# Fitting a nanobody to a HicB family antitoxin

This site poses a mixed chemical problem. A binder must cover nonpolar side chains, satisfy the exposed backbone of a strand and accommodate the charged arginines of a neighbouring helix, all within a small area. The target is a type II toxin-antitoxin system HicB family antitoxin from Phyllobacteriaceae, possibly a single domain of it, and the binder is a 125-residue nanobody. All structures and binding changes here are computed rather than measured.

Target sequence: MRIEHVALIHRLEDRRFRVSFPDVPQCIGTGGTPRRAVRSGRAALRKHIDSCVRRGSQLPVRSCFGPDIGDAFAMVFIAVECRERGGPTDGDPRTR

Starting nanobody: DVQLVESGGGLVQPGGSLRLSCAASGRTLRILAMGWFRQAPGKAREFVVAIDAFGDTYDAVSLEGRFTISRDNAKNTVYLQINSLRPEDTAVYYCASRLLNFDSGLTDPSAYDYWGQGTLVTVSS

Computed backbone of the complex, before any changes:
Amino acid sequence: MRIEHVALIHRLEDRRFRVSFPDVPQCIGTGGTPRRAVRSGRAALRKHIDSCVRRGSQLPVRSCFGPDIGDAFAMVFIAVECRERGGPTDGDPRTR
Amino acid sequence: DVQLVESGGGLVQPGGSLRLSCAASGRTLRILAMGWFRQAPGKAREFVVAIDAFGDTYDAVSLEGRFTISRDNAKNTVYLQINSLRPEDTAVYYCASRLLNFDSGLTDPSAYDYWGQGTLVTVSS
């Protein structure tokens, strides 16, 4: 299953970049270029999603419809692959 | 919605240069990938160049760097500079846009959601 979220990129004072996700505030990324910051943020998002799947928690719901990005450097859509939950092999009795 | 308005097409001589413009409205270029495509009569639509929201550019290797995309975020406009024009560059040139997806390639026309009307470039032989 493919999960897609909006990411905002801001330029930092030291010419680095920060990536944040309006719908997943615990996930951030940083890097010396926008692409490196996005890769860092995608890695954080993937870890968060994998944790949600392991715990059986609800996955983050995308509610952002292209916000006014203000002074952000850019906005990009980031996708991660998520293992489907309905399968027999995903059923660990300890988690549900 | 994004609206795209193209300009700058026309008749040019071989070896000449031309600059096409594509003004976007409705959404800022900071959330868009922008691309230029072209279609000669009887041929499939062909990728020319693209620019993502970060300002990184991608061009068709077969065009050997003769085509350059640039953008002006303040005017919400992208440009296509065409140099060393050849008769085989004769085509309708289209501006296209899509929301920027980090993992998607920019060369597939089916991935673009908004298109301009096209502008004809004719290179006289």
């Amino acid at each position: 299953m493919r999960i897609e979220h909006v990411a905002l990129i801001h330029r930092l004072e030291d010419r680095r970049f920060r990536v944040s996700f309006p719908d997943v505030p615990q996930c951030i990324g940083t890097g010396g270029t926008p692409r490196r910051a996005v890769r860092s943020g995608r890695a954080a998002l993937r870890k968060h999603i994998d944790s949600c799947v392991r715990r059986g928690s609800q996955l983050p719901v995308r509610s952002c419809f292209g916000p006014d990005i203000g002074d952000a450097f850019a906005m990009v859509f980031i996708a991660v692959e998520c293992r489907e939950r309905g399968g027999p092999t995903d059923g660990d009795p300890r988690t549900r | 919605d994004v609206q795209l308005v193209e300009s700058g097409g026309g008749l040019v001589q071989p070896g000449g240069s031309l600059r096409l413009s594509c003004a976007a409205s409705g959404r800022t270029l900071r959330i868009l990938a922008m691309g230029w495509f072209r279609q000669a009569p009887g041929k499939a639509r062909e990728f020319v160049v693209a620019i993502d929201a970060f300002g990184d550019t991608y061009d068709a290797v077969s065009l050997e760097g003769r085509f350059t995309i640039s953008r002006d975020n303040a005017k919400n406009t992208v440009y296509l500079q065409i140099n060393s024009l050849r008769p085989e560059d004769t085509a309708v040139y289209y501006c296209a846009s899509r929301l920027l997806n980090f993992d998607s390639g920019l060369t597939d026309p089916s991935a673009y959601d908004y298109w301009g009307q096209g502008t004809l470039v004719t290179v006289s032989s």

Numbering runs sequentially along each chain, without an antibody scheme. Each design is made from the best one so far, called the parent sequence, and compared with it.

At the start, the nanobody's CDR1 loop lies against target residues from Ile69 to Met75. CDR2 sets Phe54 between the target's helix and strands and surrounds target Arg35 with polar groups. CDR3 pairs with the backbone of target Phe77 and reaches target Arg42.

## Phe54Arg

Where does Phe54Arg stand relative to the parent sequence in predicted binding?

It falls behind. Binder Phe54 rests against target Ile9, Pro34, Arg35, Val38, Phe73, Ala74 and Val76, whereas the mutant cannot be placed reliably. A positive charge probably suits neither this largely nonpolar patch nor the nearby arginine.

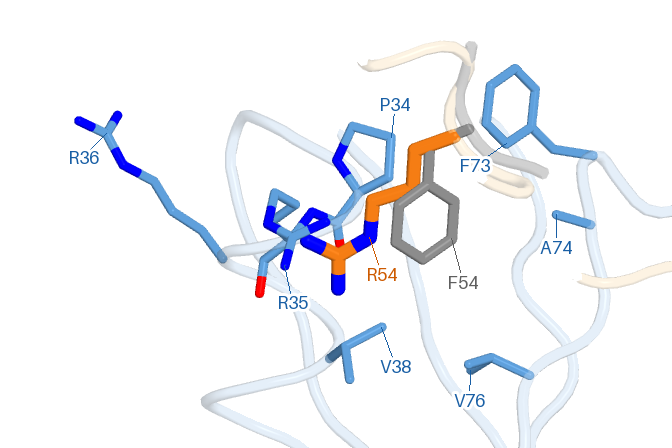
Phe54Arg overlaid on the parent pose near target Pro34, Arg35, Val38 and Val76, with the old side chain gray, the new one orange and target residues blue. The close-ups each come from a single predicted structure, whose polar contacts are dashed; the text goes by what most predictions agree on, which may be fewer bonds.

## Ile31Met + Phe54Tyr

What is the expected effect of Ile31Met + Phe54Tyr on binding?

The pair is expected to diminish it greatly. In the parent, binder Ile31 touches target Ile69 and Met75, while Phe54 occupies the nonpolar patch. No dependable complex emerges with a longer chain at 31 and a hydroxyl at 54, and this design alone cannot separate their effects.

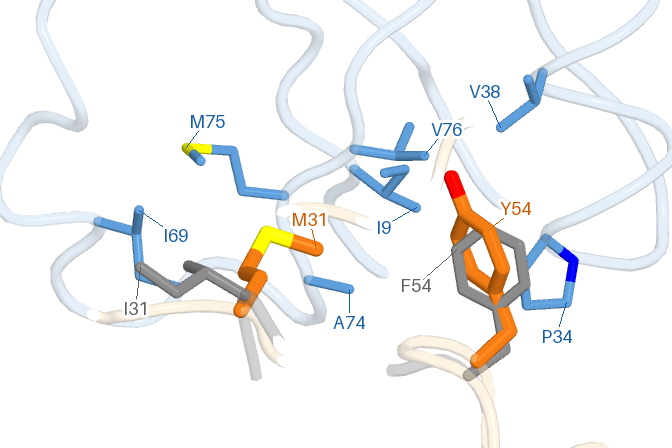
Ile31Met + Phe54Tyr overlaid on the parent pose, with target Ile9, Pro34, Ile69 and Met75.

## Ile31Met

Would you expect Ile31Met alone to loosen the binder's hold?

Yes, the predicted hold loosens sharply, so this mutation does harm even without Tyr54. The mutant's position on the target is uncertain. Methionine is also nonpolar, which suggests that target Ile69 and Met75 favor the compact, branched shape of isoleucine.

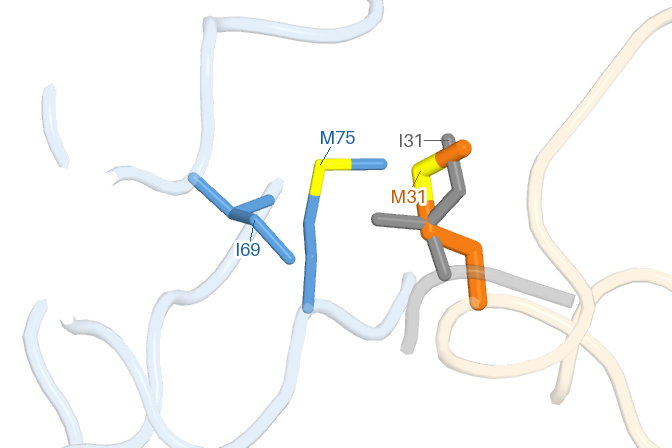
Ile31Met beside target Ile69 and Met75.

## Ala53Trp

Does Ala53Trp leave predicted binding unchanged?

No, predicted binding goes far down. Binder Ala53 only grazes target Ala74 and Met75, and tryptophan yields no trustworthy arrangement. Light contact need not mean spare room: the large ring may simply not fit beside the strand.

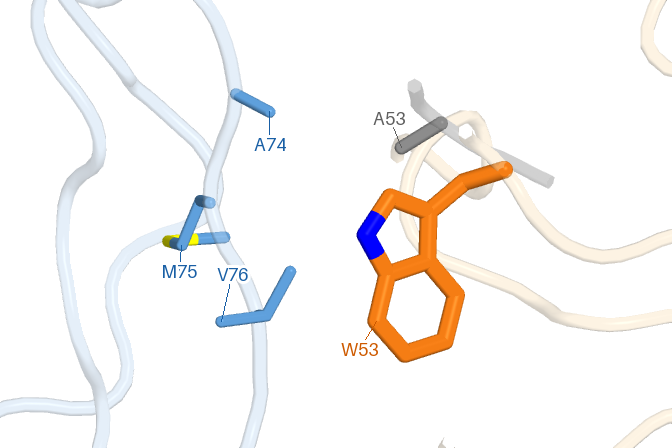
Ala53Trp with target Ala74, Met75 and Val76.

## Phe102Gly

What consequence does Phe102Gly have for modelled binding?

Modelled binding becomes much weaker. Binder Phe102 lies against target Arg35, Val38, Arg39 and Arg42, and its backbone hydrogen-bonds to that of target Phe77. The mutant has no settled placement. Glycine removes the ring and adds flexibility, which could undermine both the helix packing and the strand pairing.

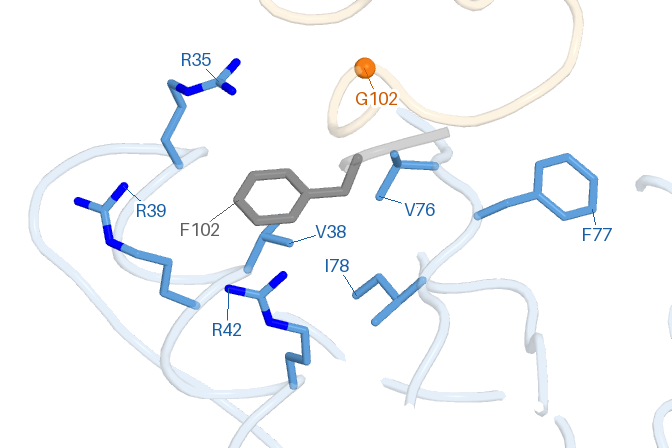
Phe102Gly overlaid on the parent pose, with target Val38, Arg39, Arg42 and Phe77.

## Asn101His

After Asn101His, is the binder predicted to attach better than before?

Yes, it is predicted to attach better, and His101 joins the parent sequence. Binder Asn101 only brushes target Arg2, Glu4, Val76 and Phe77. Histidine forms a hydrogen bond to Glu4 and packs against Phe77. Its polar ring seems well suited to a spot where an acid and an aromatic side chain sit together.

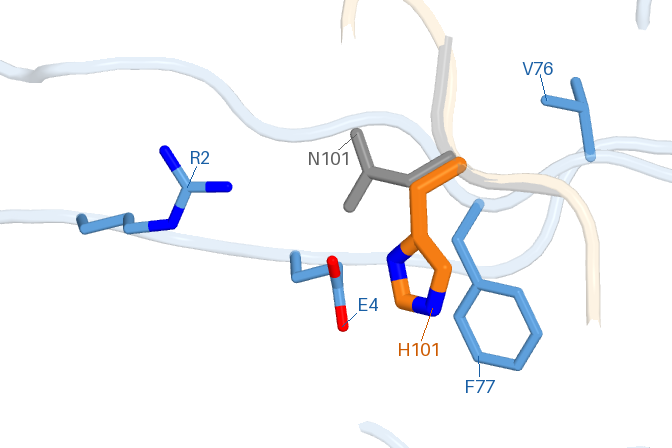
Asn101His among target Arg2, Glu4, Val76 and Phe77.

## Ala53Met

Where does Ala53Met stand against the parent sequence in predicted binding?

It lands far behind. The light contact of binder Ala53 with target Ala74 and Met75 gives way to an uncertain complex. Since flexible methionine fares poorly just as rigid tryptophan does, size is the likelier difficulty.

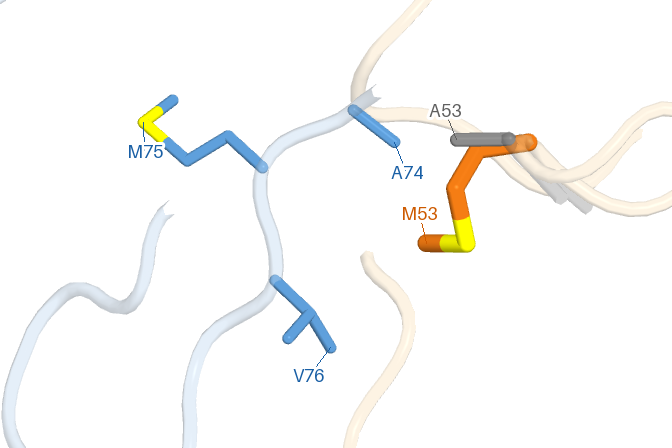
Ala53Met with target Ala74, Met75 and Val76.

## Ala53Phe

What effect is Ala53Phe expected to have on binding?

It is expected to diminish binding severely. Phenylalanine puts a ring where a methyl group skims target Ala74 and Met75, and no reliable contacts can be assigned to it. Crowding is again plausible, even though the adjacent binder position, 54, accommodates the same side chain.

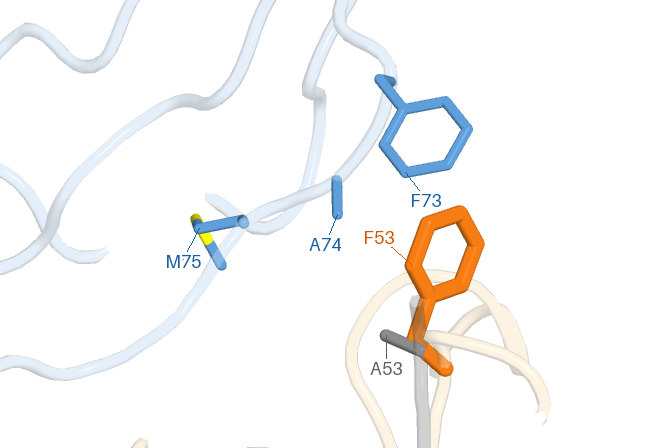
Ala53Phe with target Phe73, Ala74 and Met75.

## Phe102Gly

With His101 now in the binder, would you expect Phe102Gly to loosen its hold?

Yes, the computed hold again loosens greatly. In this parent, binder Phe102 covers target Val38, Arg39 and Arg42 and pairs with the backbone of Phe77. With glycine the docking is unresolved, so the neighbouring histidine apparently cannot make up for the missing ring.

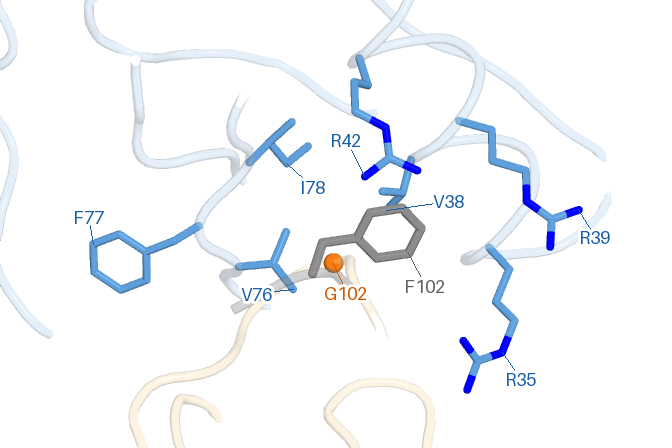
Phe102Gly with target Val38, Arg39, Arg42 and Phe77.

## Ile31Arg + Phe54Tyr

Does Ile31Arg + Phe54Tyr leave modelled binding unchanged?

No, modelled binding drops steeply. Binder Ile31 had met target Ile69 and Met75, and binder Phe54 had met target Ile9, Pro34, Arg35, Ala74 and Val76. Both mutations bring polar groups to mostly nonpolar surfaces, a possible cause. With no credible complex and neither mutation tested alone, their shares remain unknown.

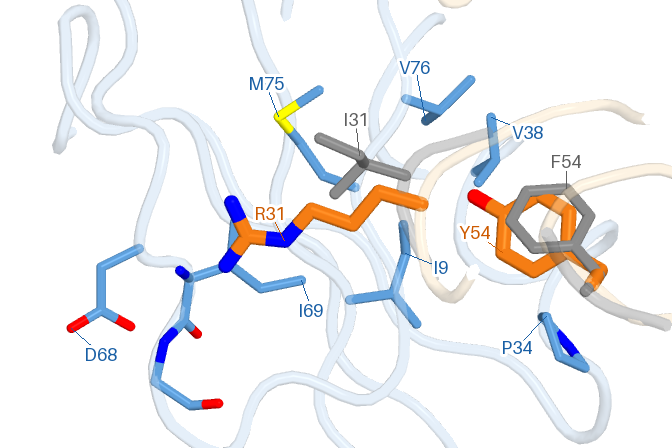
Ile31Arg + Phe54Tyr overlaid on the parent pose, with target Ile9, Pro34, Ile69 and Met75.

## Ala53Leu + Leu100Pro

What does Ala53Leu + Leu100Pro do to predicted binding?

Predicted binding becomes weaker. Binder Leu53 gains packing against target Val76. Binder Pro100 keeps leucine's contact with Val76 and its backbone hydrogen bond to target Phe77, and also reaches target Met75. However, binder Phe54 loses target Ile9, Ala74 and Val76. The larger residue at 53 may displace its neighbour, costing more than it adds, although proline could also contribute.

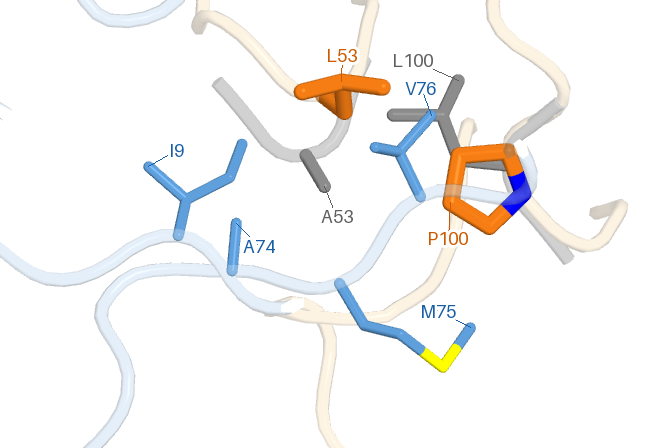
Ala53Leu + Leu100Pro with target Ile9, Ala74, Met75 and Val76.

## Phe54Met

Is the binder expected to attach better after Phe54Met?

Yes, predicted attachment improves, and Met54 is carried forward with His101. Methionine retains phenylalanine's packing against target Ile9, Pro34 and Arg35 but gives up Ala74 and Val76, so the contacts alone do not explain the gain. A flexible nonpolar chain may settle into this patch with less strain than a ring.

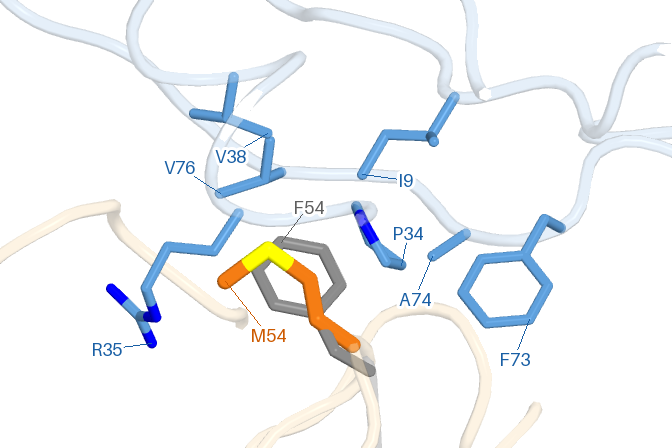
Phe54Met with target Ile9, Pro34, Arg35, Ala74 and Val76.

## Asp103Tyr

How does Asp103Tyr compare with the parent sequence in predicted binding?

It is far behind. Binder Asp103 forms a salt bridge with target Arg42, whereas tyrosine only leans against that arginine. Binder Phe102 also loses contact with target Arg39. The cost may come from the missing charge, from added bulk disturbing the adjacent ring, or from both.

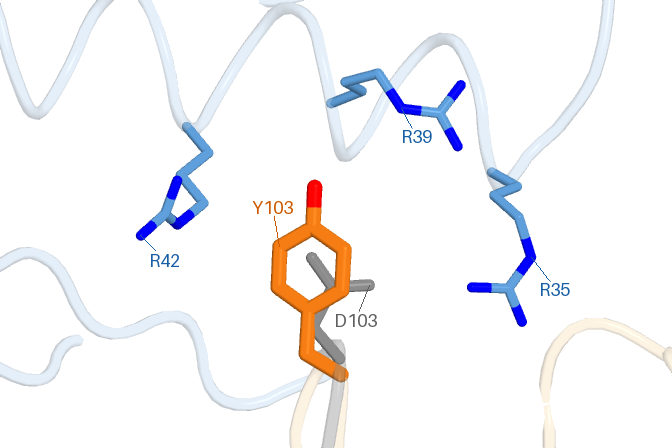
Asp103Tyr with target Arg35, Arg39 and Arg42.

## Ala53Phe + Phe102Gly

What is the expected effect of Ala53Phe + Phe102Gly?

Binding is expected to diminish greatly, and the complex is poorly defined. The binder gains a ring at 53, near target Phe73, Ala74 and Met75, and loses the one at 102 that covers the target helix. Each mutation was strongly unfavorable alone, and neither rescues the other.

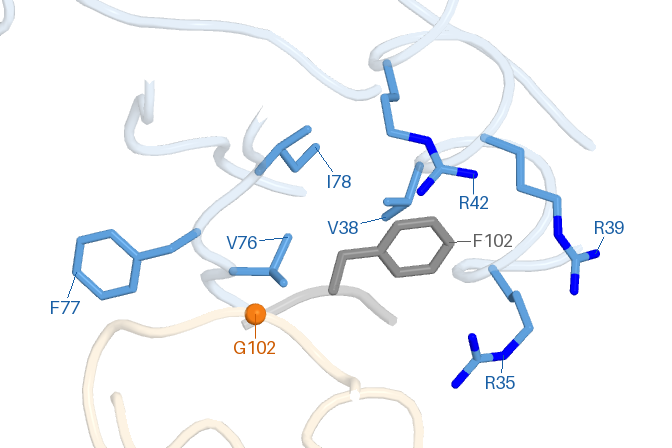
Phe102Gly overlaid on the parent pose, with target Arg35, Val38, Arg42 and Phe77.

## Phe102Leu + Asp103Asn

Would you expect Phe102Leu + Asp103Asn to loosen the hold?

Yes, the predicted hold is far looser, with no convincing bound arrangement. Leucine offers less flat surface than binder Phe102 spreads over target Val38 and the helix arginines. Asparagine resembles binder Asp103 in shape but lacks the charge that pairs with target Arg42. Either change, or both, could be responsible.

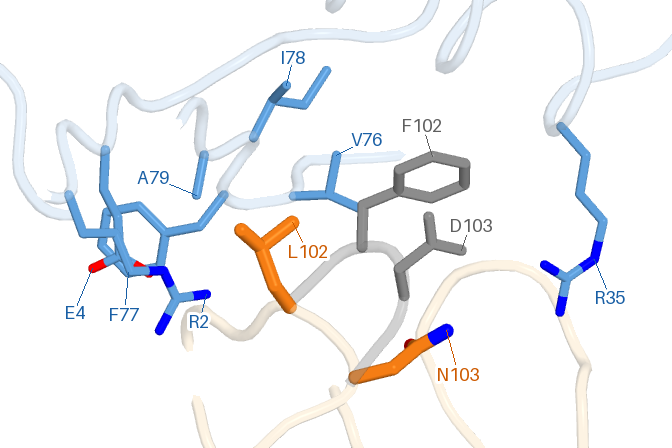
Phe102Leu + Asp103Asn with target Arg35, Val76, Phe77 and Ile78.

## Arg30His

Does Arg30His leave computed binding unchanged?

No, computed binding falls sharply. Binder Arg30 lies along target Ile69 and Phe73, hydrogen-bonds to the backbone of Gly70 and Ala72, and pairs its own backbone with that of Met75. The mutant cannot be positioned with confidence. Histidine probably lacks the reach and the spread of hydrogen-bond donors that let arginine engage this target loop.

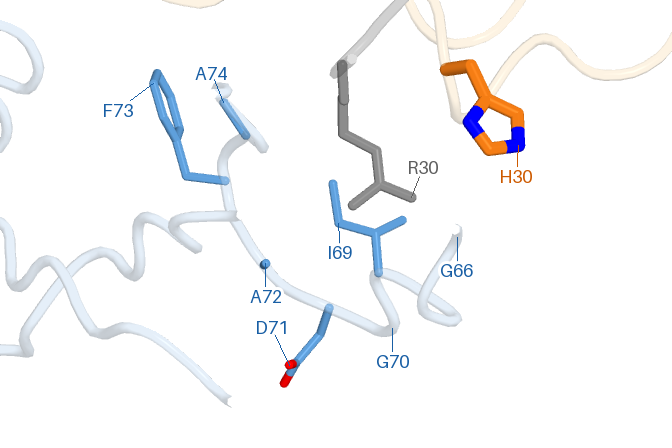
Arg30His overlaid on the parent pose, with target Ile69, Gly70, Ala72 and Phe73.

## Asp56Glu

What consequence does Asp56Glu have for predicted binding?

Essentially none, and the parent sequence keeps Asp56. Glutamate preserves the salt bridge to target Arg35, while binder Asp52 loses its salt bridge and binder Tyr58 its hydrogen bond to that arginine. The contacts do not show why those losses cost so little; perhaps Arg35 accepts several arrangements of polar partners.

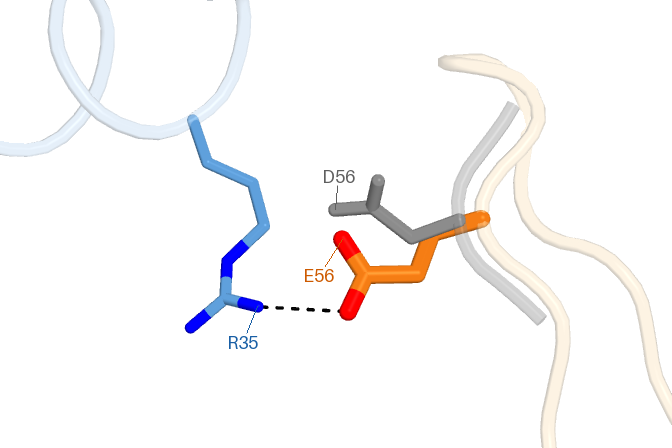
Asp56Glu beside target Arg35.

## Phe102Pro

After Phe102Pro, is the binder predicted to attach better?

No, it is predicted to attach much less well. Proline touches target Val38, Val76 and Phe77 but loses phenylalanine's packing against target Arg35, Arg39 and Arg42. The backbone hydrogen bond to Phe77 also disappears, consistent with proline having no amide hydrogen to donate. Both losses probably matter.

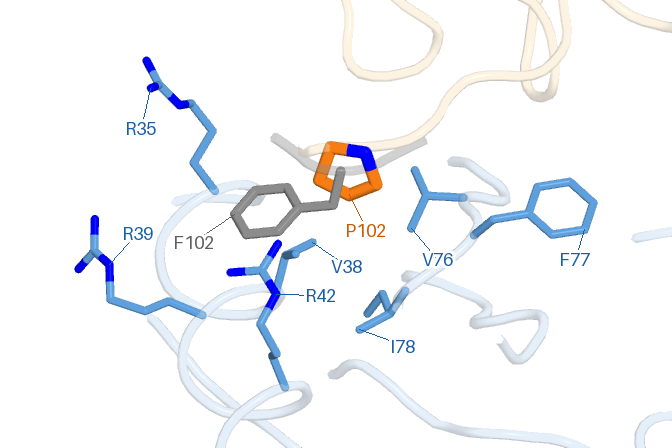
Phe102Pro with target Val38, Arg42, Val76 and Phe77.

## Leu100Gln + Phe102Trp

Where does Leu100Gln + Phe102Trp stand relative to the parent sequence in predicted binding?

It comes out ahead, and both mutations are kept. Binder Gln100 preserves leucine's packing against target Val76 and its backbone pairing with target Phe77. Binder Trp102 keeps its own backbone bond to Phe77 and its contact with target Arg42. It exchanges the other helix packing for target Phe77, Ile78 and Ala79, and makes a hydrogen bond with target Arg35 that involves the backbone.

Elsewhere, binder Met54 gains target Val76, while binder Asp103 loses its salt bridge to Arg42. The larger ring may bridge helix and strand more effectively, but neither mutation is tested alone, so the credit belongs to the pair.

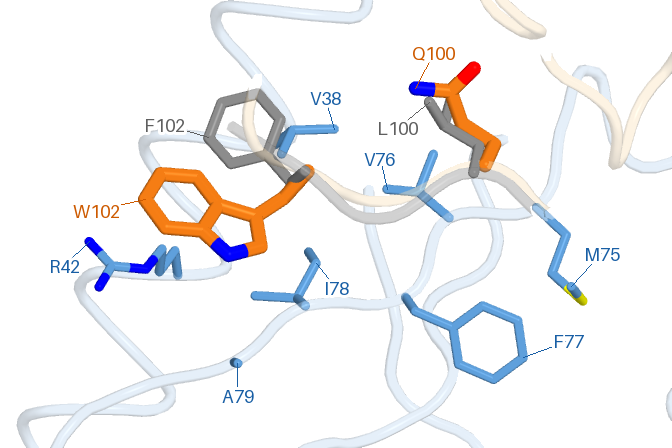
Leu100Gln + Phe102Trp with target Arg42, Val76, Phe77, Ile78 and Ala79.

## What this target wants from a binder

The best design overall is Phe54Met + Leu100Gln + Asn101His + Phe102Trp. It is predicted to bind far better than the starting nanobody, and its interface is modelled with confidence.

Final nanobody: DVQLVESGGGLVQPGGSLRLSCAASGRTLRILAMGWFRQAPGKAREFVVAIDAMGDTYDAVSLEGRFTISRDNAKNTVYLQINSLRPEDTAVYYCASRLQHWDSGLTDPSAYDYWGQGTLVTVSS

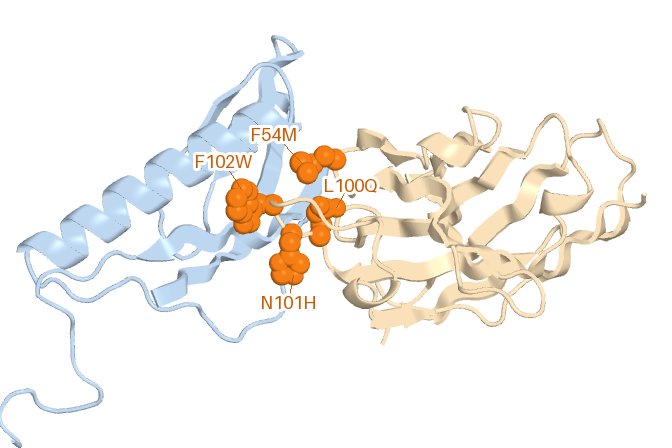
The whole final complex, with the target pale blue, the binder pale orange and the side chains that differ from the start as orange spheres.

In CDR1, the predictions favor a long hydrogen-bond donor, arginine, at 30 to engage the target loop, and branched, nonpolar isoleucine at 31 against target Ile69 and Met75. In CDR2, they favor small alanine at 53 and flexible, nonpolar methionine at 54. Binder Asp52, Asp56 and Tyr58 surround target Arg35, with glutamate serving about equally well at 56.

In CDR3, they favor backbone pairing from positions 100 and 102 to target Phe77, which binder Leu99 also touches. Histidine at 101 links target Glu4 and Phe77, and 102 calls for a large aromatic side chain, with tryptophan doing best alongside Gln100. Aspartate is preferred to tyrosine at 103, although the best design manages without its salt bridge.

The predictions argue against histidine at binder position 30, methionine at 31, bulk at 53, arginine at 54, and glycine or proline at 102. Arg31, Tyr54, Leu102 and Asn103 appear only in unfavorable pairs, so the case against each is less certain.